Designing a minibinder against an Amycolatopsis YceI-like protein

The target was the lipid/polyisoprenoid-binding YceI-like domain-containing protein from Amycolatopsis.

Target sequence: MTTVELPAPGTYRIDPASSVVGLAGRHLFGLAPVRGRFSIRAGTIQVADPITDSLAEASIDVASFDTGNSQRDNEVRSPRYLDAGRFPLIEFISGRIAVDNGAWKLTGELTVRETTREVALDIETAARAGDGFTVRARTKVNRTDFGVTTMRGLGGSVFELTLDVTATAAHPG

Starting binder: SVDEEIERFKEKVKRLIENKEKFTEEEMLEKFRKAMEEVYLKFKNAGNEEAIDKFISAFYVEYRKISEALD

The two are predicted to dock like this:
Amino acid sequence: MTTVELPAPGTYRIDPASSVVGLAGRHLFGLAPVRGRFSIRAGTIQVADPITDSLAEASIDVASFDTGNSQRDNEVRSPRYLDAGRFPLIEFISGRIAVDNGAWKLTGELTVRETTREVALDIETAARAGDGFTVRARTKVNRTDFGVTTMRGLGGSVFELTLDVTATAAHPG
Amino acid sequence: SVDEEIERFKEKVKRLIENKEKFTEEEMLEKFRKAMEEVYLKFKNAGNEEAIDKFISAFYVEYRKISEALD
């Protein structure tokens, strides 16, 4: 079910403390599900009128990756995978918003390590909250598109990301 | 015991790496997968969540060894 309540035009700041990037996939050669999360370090959302002129940016803190298993988390942060020491941030910059039959998509560029690829986020919900708003969005990402190809056969290359974002007004108006 | 099963898994991986010249990459990964599957399903069928978590940690350590041997 998709419900989008448009926030008022203005500049909004993503609140890291109340926002999260959830990750779901499979591991152990596909035998078991895995769930994890990243924290958002910073981001802004500029809501425009018309809404299609809106822009969003976010930086995701790679070191924050957490699945509840320290060995797995260390492997993912290591130079063989995300290489958090050299590439501490995963960056998203929006390009366009489209609405088709009430379905909202936000297309933008995602940079992981040294590679940038276009991604499309399906906006699942958006609701006003105080002088800000919340958004839930979903997308699928294939890690091999970003050159993260190690641990072949461990499980799927495709991960579902669920972004739960809370943003607060930076400036009235 | 849980520890004995995990040590048996580690020994299988050690022997697999020692004999890597006898196998293709695909054969190595398939043997590793079967060894992992045997232990994982035993713990899962027993409903032993602590054993599963401990095994997952060992799995990632051993998988790194396999990956490095194949490079």
């Amino acid at each position: 079910m998709t419900t989008v309540e448009l926030p008022a035009p203005g500049t909004y700041r993503i609140d890291p403390a109340s926002s999260v990037v959830g990750l779901a996939g499979r591991h152990l050669f596909g035998l078991a599900p895995v769930r994890g999360r990243f924290s958002i370090r910073a981001g802004t959302i500029q809501v425009a009128d018309p809404i299609t002129d809106s822009l969003a940016e976010a930086s995701i803190d790679v070191a924050s990756f957490d699945t509840g298993n320290s060995q797995r988390d260390n492997e993912v942060r290591s130079p063989r995978y995300l290489d958090a020491g050299r590439f501490p941030l995963i960056e998203f910059i929006s390009g366009r918003i489209a609405v088709d039959n009430g379905a909202w998509k936000l297309t933008g560029e995602l940079t992981v390590r040294e590679t940038t690829r276009e991604v499309a986020l399906d906006i699942e919900t958006a609701a006003r909250a105080g002088d800000g708003f919340t958004v839930r969005a979903r997308t699928k990402v294939n890690r091999t598109d970003f050159g993260v190809t190690t641990m072949r056969g461990l499980g799927g290359s495709v991960f579902e990301l669920t972004l739960d974002v809370t943003a607060t007004a930076a400036h009235p108006g | 015991s849980v520890d004995e099963e995990i040590e048996r898994f580690k020994e299988k991986v050690k022997r697999l790496i020692e004999n890597k010249e006898k196998f293709t990459e695909e054969e190595m990964l398939e043997k590793f997968r079967k060894a992992m599957e045997e232990v994982y399903l035993k713990f899962k069928n027993a409903g032993n969540e602590e054993a599963i978590d401990k095994f997952i940690s060992a799995f990632y350590v051993e998988y790194r060894k396999i990956s490095e041997a194949l490079d």

The structures and outcomes that follow were computed by a prediction model, not measured, and real binding may differ.

1. The first mutant had tyrosine in place of Arg33 and arginine in place of Tyr40 on the binder's second helix, and leucine in place of Phe59 on its third. Between them, the old side chains touched the target's Leu28, Phe29, Leu31, Ala32 and Leu154. The mutant ranked lower than the starting design, which remained the parent sequence. No reliable binding pose emerged. Taking two aromatic rings off a hydrophobic patch may have been costly, though no single mutation could be blamed.

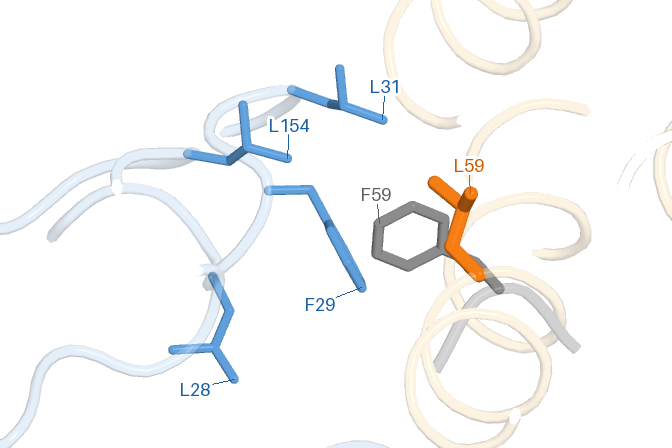
Leucine in place of Phe59 near target Leu28, Phe29, Leu31 and Leu154, with the old side chain gray, the new one orange and the target's residues blue. Dashes in these pictures mark polar contacts in a single prediction; the description keeps to bonds found in a majority of the models.

2. Next came tryptophan in place of Tyr40, which lay against target Leu28, Leu31 and Ala32, and threonine in place of Val61, which touched target Gln71. Predicted affinity was essentially unchanged, and neither mutation was kept. Trp40 covered the same residues, while Thr61 hydrogen-bonded to Gln71. Another large aromatic seemed acceptable at position 40.

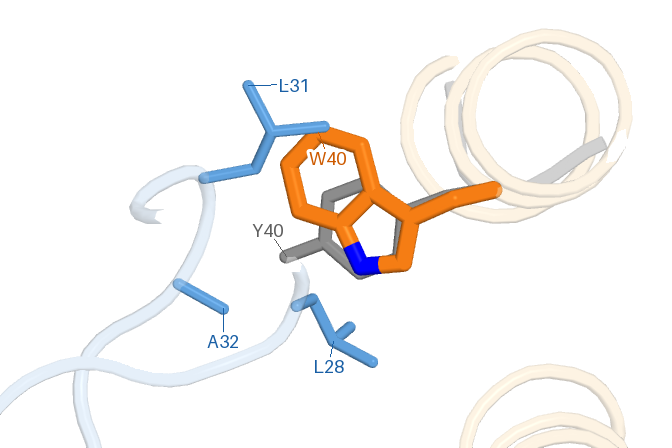
Tryptophan in place of Tyr40, beside target Leu28, Leu31 and Ala32.

3. This mutant carried histidine in place of Glu25, tryptophan in place of Phe32 and aspartate in place of Ser67. Phe32 rested on target Phe29, while Glu25 and Ser67 only grazed target Arg152 and Arg80, respectively. It ranked level with the parent sequence and was set aside. His25 had no lasting contact, Trp32 stayed on Phe29, and Asp67 formed a salt bridge with Arg80 and a hydrogen bond to target Thr150. The cost of shedding water may have offset these polar gains.

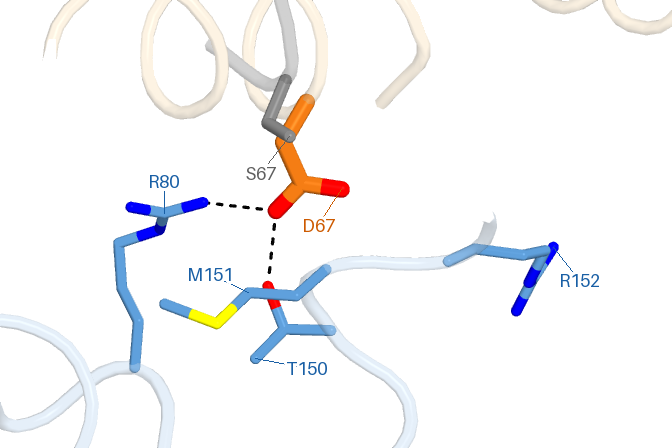
Aspartate in place of Ser67, near target Arg80, Thr150, Met151 and Arg152.

4. Leucine in place of Phe32 tested that ring's contact with target Phe29 on its own. The ranking hardly moved, so phenylalanine stayed. Leu32 scarcely reached Phe29, and the binder's Glu25 settled against target Arg152. Position 32 appeared tolerant of different hydrophobic shapes.

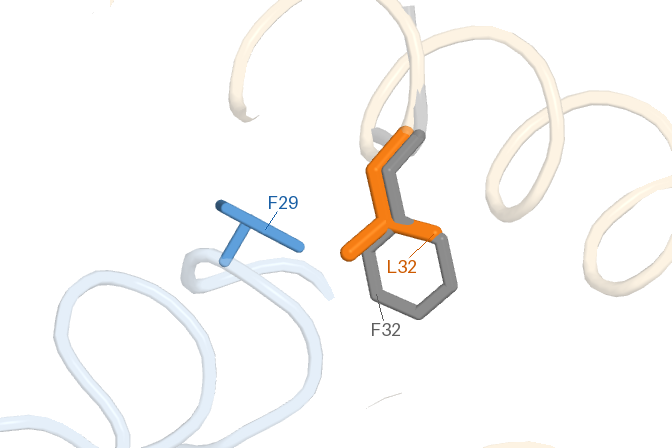
Leucine in place of Phe32, next to target Phe29.

5. Also on the second helix, threonine in place of Met36 shortened a side chain that reached target Leu28, Phe29 and Leu31. This was predicted to boost binding, and the mutant became the parent sequence. Thr36 touched only Phe29, so the contacts did not explain the gain. Perhaps a compact residue let the target loop sit more comfortably against the helix.

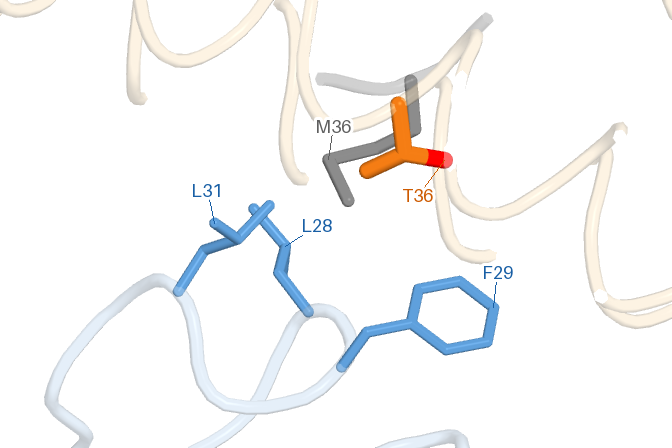
Threonine in place of Met36, with target Leu28, Phe29 and Leu31.

6. The next mutant had alanine in place of Glu4, leucine in place of Tyr63 and leucine in place of Ser67. Glu4, on the first helix, made no regular target contact. Tyr63 lay against target Met151 and Leu154 and hydrogen-bonded to the backbone of Met151 and Arg152, while Ser67 brushed Met151. Predicted affinity was higher, and all three mutations were carried forward. Leu63 retained Met151, Leu67 met target Arg80 and Thr150, and the binder's Leu29 took over from Phe59 against Leu154. Nonpolar packing may have outweighed the lost hydrogen bonds, although the credit could not be divided.

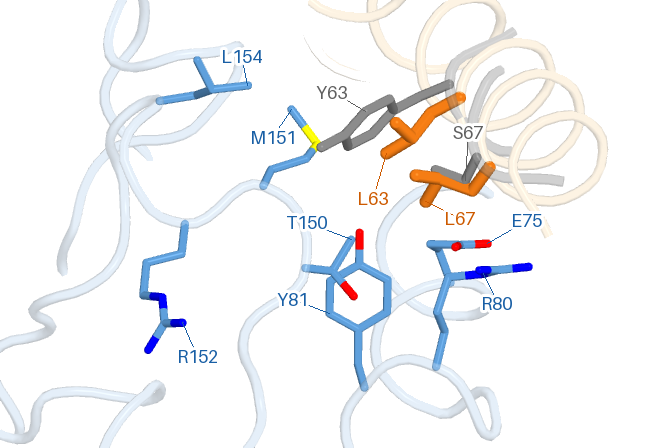
Leucines in place of Tyr63 and Ser67, near target Arg80, Thr150, Met151 and Leu154.

7. Methionine in place of Arg64 and methionine in place of Leu67 altered the third helix. Arg64 had formed a salt bridge with target Glu75, and Leu67 had leaned on target Arg80 and Thr150. The mutant was predicted to bind more weakly. Met64 only skimmed Glu75 and Arg80, and Met67 traded Thr150 for target Met151. The missing charge pair was a plausible cause, though it was not tested alone.

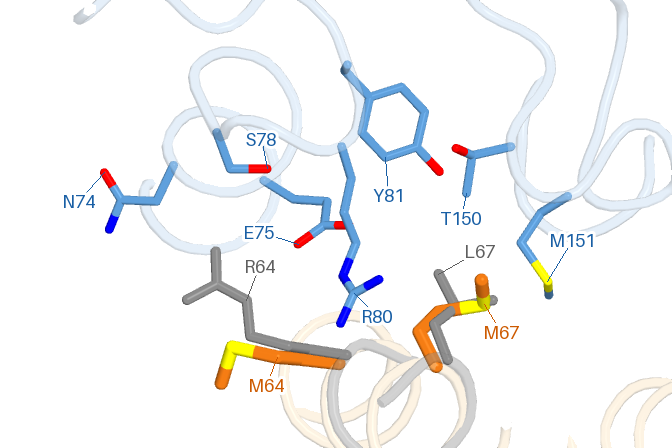
Methionines in place of Arg64 and Leu67, near target Glu75, Arg80, Thr150 and Met151.

8. On the same helix came tryptophan in place of Ile56, which touched target His27, and histidine in place of Arg64, the partner of target Glu75. This mutant ranked far worse, and the model could not place it with confidence. The bulky tryptophan may have crowded the target, and a short, mostly neutral histidine would be a poor substitute in a salt bridge.

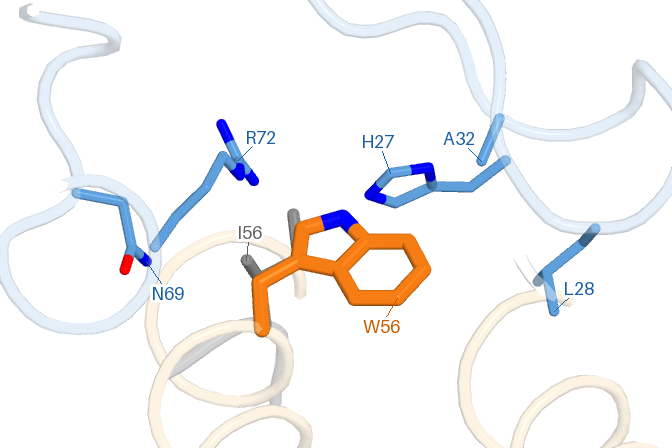
Tryptophan in place of Ile56, near target His27, Leu28, Asn69 and Arg72.

9. Here the mutations were tyrosine in place of Arg33, isoleucine in place of Glu37 and aspartate in place of Glu68. Arg33 touched target Phe29, Glu37 touched target Leu31, and Glu68 was just within reach of target Arg80. Predicted affinity was much lower. Tyr33 spread over target Phe29, Met151 and Leu154, Ile37 met Phe29, and Asp68 paired with Arg80. However, the binder's Phe32 and Thr36 lost Phe29, its Leu29 lost Leu154, and its Arg64 came near the like-charged Arg80. The new contacts seemed to come at the expense of the established fit.

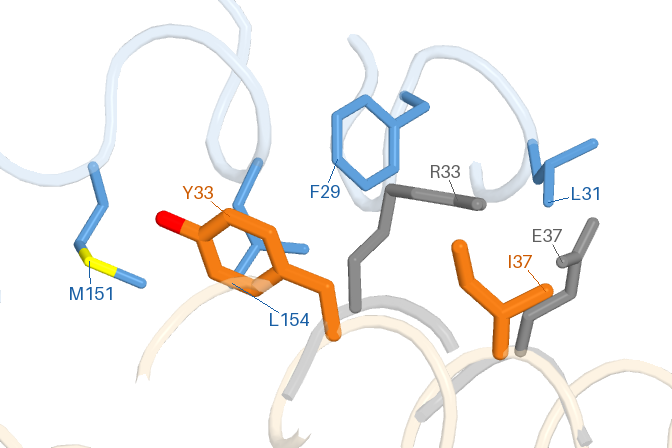
Tyrosine in place of Arg33 and isoleucine in place of Glu37, with target Phe29, Leu31, Met151 and Leu154.

10. Aspartate in place of Glu21 changed a first-helix residue with no persistent target contact. The mutant ranked about the same and was not adopted. Asp21 also stayed clear of the target, as expected of a conservative change outside the interface, though the binder's Leu29 slipped off target Leu154.

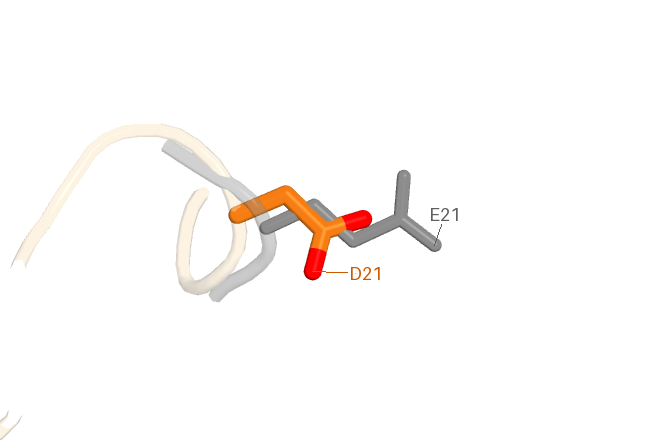
Aspartate in place of Glu21, with no target residue close enough to be drawn.

11. This mutant combined tyrosine in place of Arg33, leucine in place of Phe59 and phenylalanine in place of Tyr60. Arg33 touched target Phe29, and Phe59 touched Leu28 and Phe29. Tyr60 hydrogen-bonded to target His27 and lay along Gln71, Arg72 and Glu75. The combination was predicted to diminish binding sharply, and it yielded no dependable pose. Every mutant with Tyr33 had now ranked lower, as had both with Leu59, but neither mutation was ever made alone.

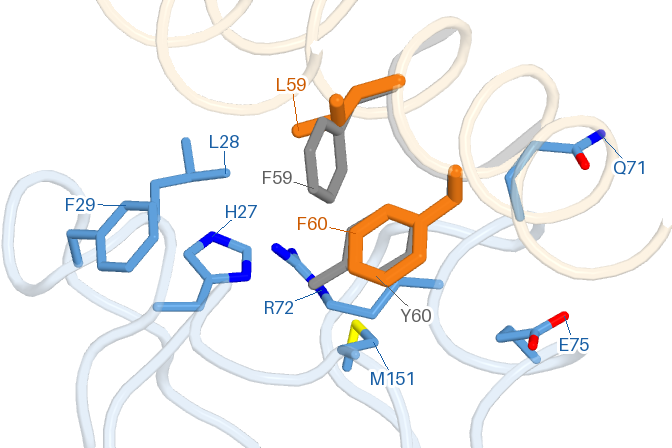
Phenylalanine in place of Tyr60 and leucine in place of Phe59, near target His27, Leu28, Phe29 and Arg72.

12. Glutamate in place of Thr36 revisited the position next to target Phe29. This mutant ranked worse than the parent sequence. Glu36 still touched Phe29, but it probably brought an unpaired charge into nonpolar surroundings. Since threonine had also outranked methionine, the site seemed to suit a small, uncharged residue.

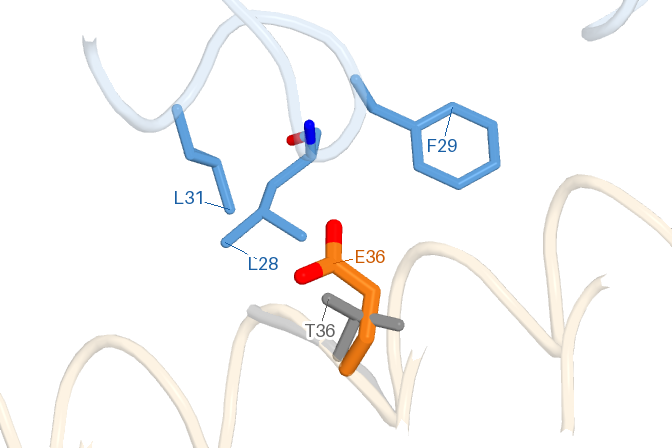
Glutamate in place of Thr36, with target Leu28, Phe29 and Leu31.

13. The third helix then received threonine in place of Ser57, isoleucine in place of Val61 and aspartate in place of Glu68. Ser57 hydrogen-bonded to target Asn69, both Ser57 and Val61 touched target Gln71, and Glu68 grazed target Arg80. The mutant was predicted to bind more tightly and became the parent sequence. Thr57 and Ile61 preserved the old contacts with slightly more bulk, and Asp68 formed a salt bridge with Arg80. Any of these could have helped, although the same bridge had not rescued mutant 9.

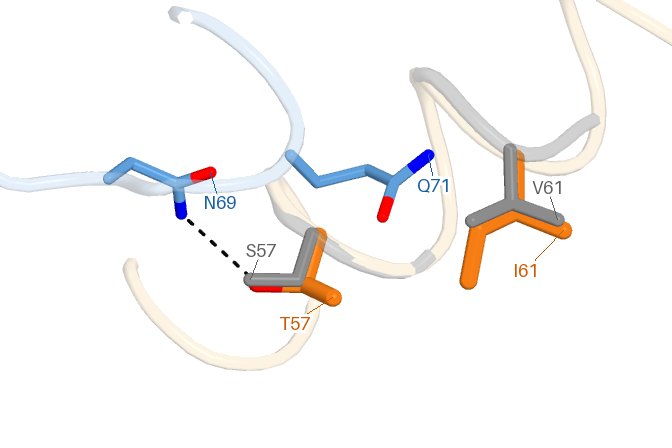
Threonine in place of Ser57 and isoleucine in place of Val61, beside target Asn69 and Gln71.

14. Next were aspartate in place of Glu25, which had no stable target contact, and tryptophan in place of Tyr60, which hydrogen-bonded to target His27 and rested on Gln71, Arg72 and Glu75. The mutant ranked higher, and both mutations entered the parent sequence. Trp60 gave up the hydrogen bond but extended its packing to target Tyr81. The binder's Ile56 also reached target Asn69, and Arg64 nestled against Glu75. Because Asp25 made no steady contact, the broader ring was the likelier cause, though it was not isolated.

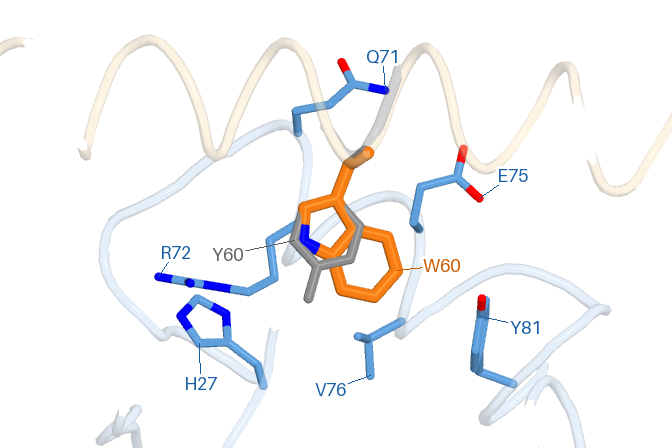
Tryptophan in place of Tyr60, among target His27, Gln71, Arg72, Glu75 and Tyr81.

15. This mutant had histidine in place of Asp53, methionine in place of Leu63 and alanine in place of Asp68. The old residues respectively brushed target Asn69, touched Met151 and paired with Arg80. It ranked far lower. His53 made only glancing contacts and Met63 kept Met151, but Ala68 could not form the salt bridge, and the binder's Ile56 lost Asn69. Losing the charge may have contributed much of the drop.

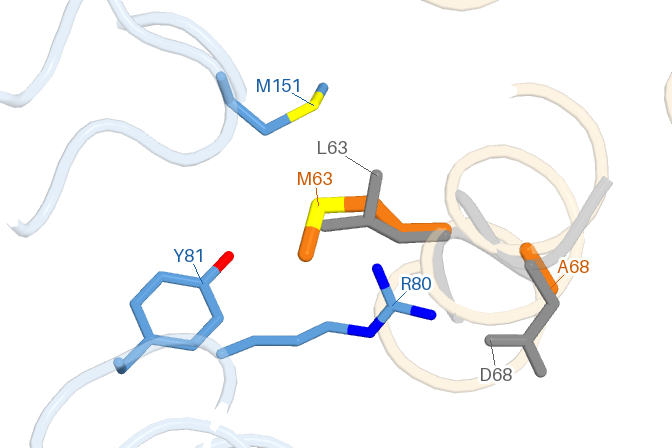
Methionine in place of Leu63 and alanine in place of Asp68, near target Arg80, Tyr81 and Met151.

16. Glutamine in place of Tyr40 removed the ring that lay on target Leu28, Leu31 and Ala32. Predicted affinity was far lower. Gln40 touched target Phe29 and Leu31 and hydrogen-bonded to the Phe29 backbone, but the pose shifted. The binder's Phe32 and Arg33 left Phe29, and its Leu29 left target Leu154. Together with the tolerated tryptophan, this suggested that a broad aromatic face held the second helix in position.

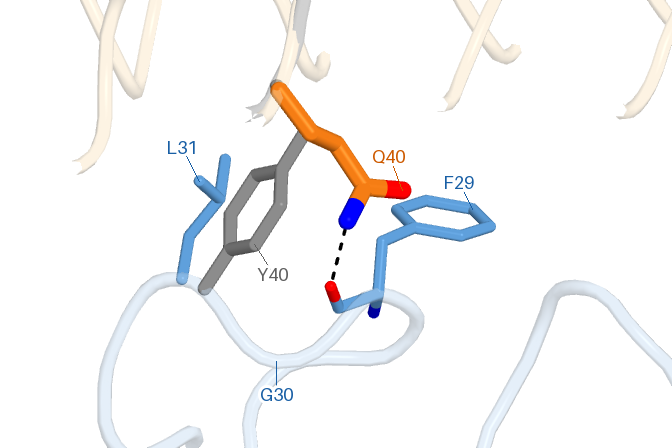
Glutamine in place of Tyr40 near target Phe29, Gly30 and Leu31, with the old binder overlaid on the new pose.

17. Toward the binder's C-terminus came proline in place of Leu63, phenylalanine in place of Leu67 and alanine in place of Asp71. Leu63 touched target Met151, Leu67 touched target Arg80 and Thr150, and Asp71 formed a salt bridge with Arg80. The mutant was predicted to bind much more weakly. Pro63 and Ala71 held no lasting contact, Phe67 moved to target Met151 and Leu154, and packing loosened at binder positions 56 and 64. Proline probably distorted the helix, and the lost salt bridge may have added to the cost.

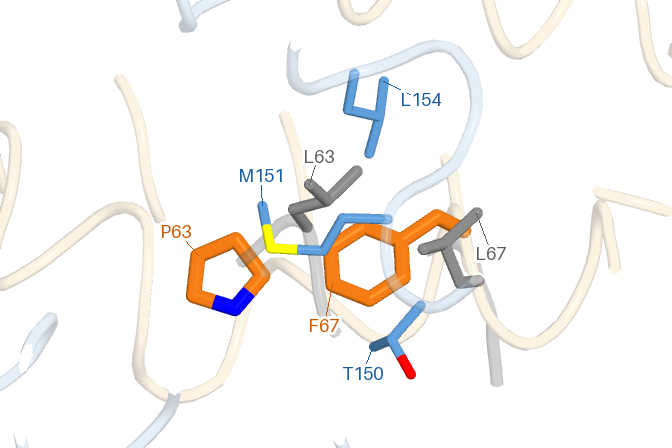
Phenylalanine in place of Leu67 and proline in place of Leu63 near target Thr150, Met151 and Leu154, with the old binder overlaid on the new pose.

The best design was mutant 14, which ranked far higher than the start and had a confidently predicted interface. It had accumulated Ala4, Asp25, Thr36, Thr57, Trp60, Ile61, Leu63, Leu67 and Asp68.

Final binder: SVDAEIERFKEKVKRLIENKEKFTDEEMLEKFRKATEEVYLKFKNAGNEEAIDKFITAFWIELRKILDALD

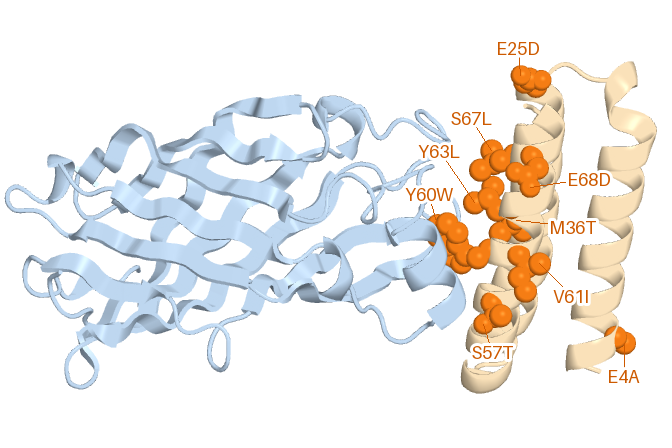
The final complex, with the target pale blue, the binder pale orange and side chains that differ from the start as orange spheres.

Against the target's hydrophobic stretch from Leu28 to Ala32, the predictions favored a large aromatic at binder position 40 and a small, uncharged residue at 36, with Phe59 and Arg33 retained. Along the target's Asn69 to Tyr81 surface, they favored a design with tryptophan at 60, flanked by Ile56, Thr57 and Ile61. Leucines at 63 and 67 suited the area around target Thr150 and Met151. The preferred charges were complementary, with the binder's Arg64 facing target Glu75, and its Asp68 and Asp71 facing target Arg80.

The clearest things to avoid were glutamine at 40 and glutamate at 36. The predictions also disfavored mutants that removed those salt bridges, added bulk at 56, or put tyrosine at 33 or proline in the third helix, though these mutations were only tested alongside others.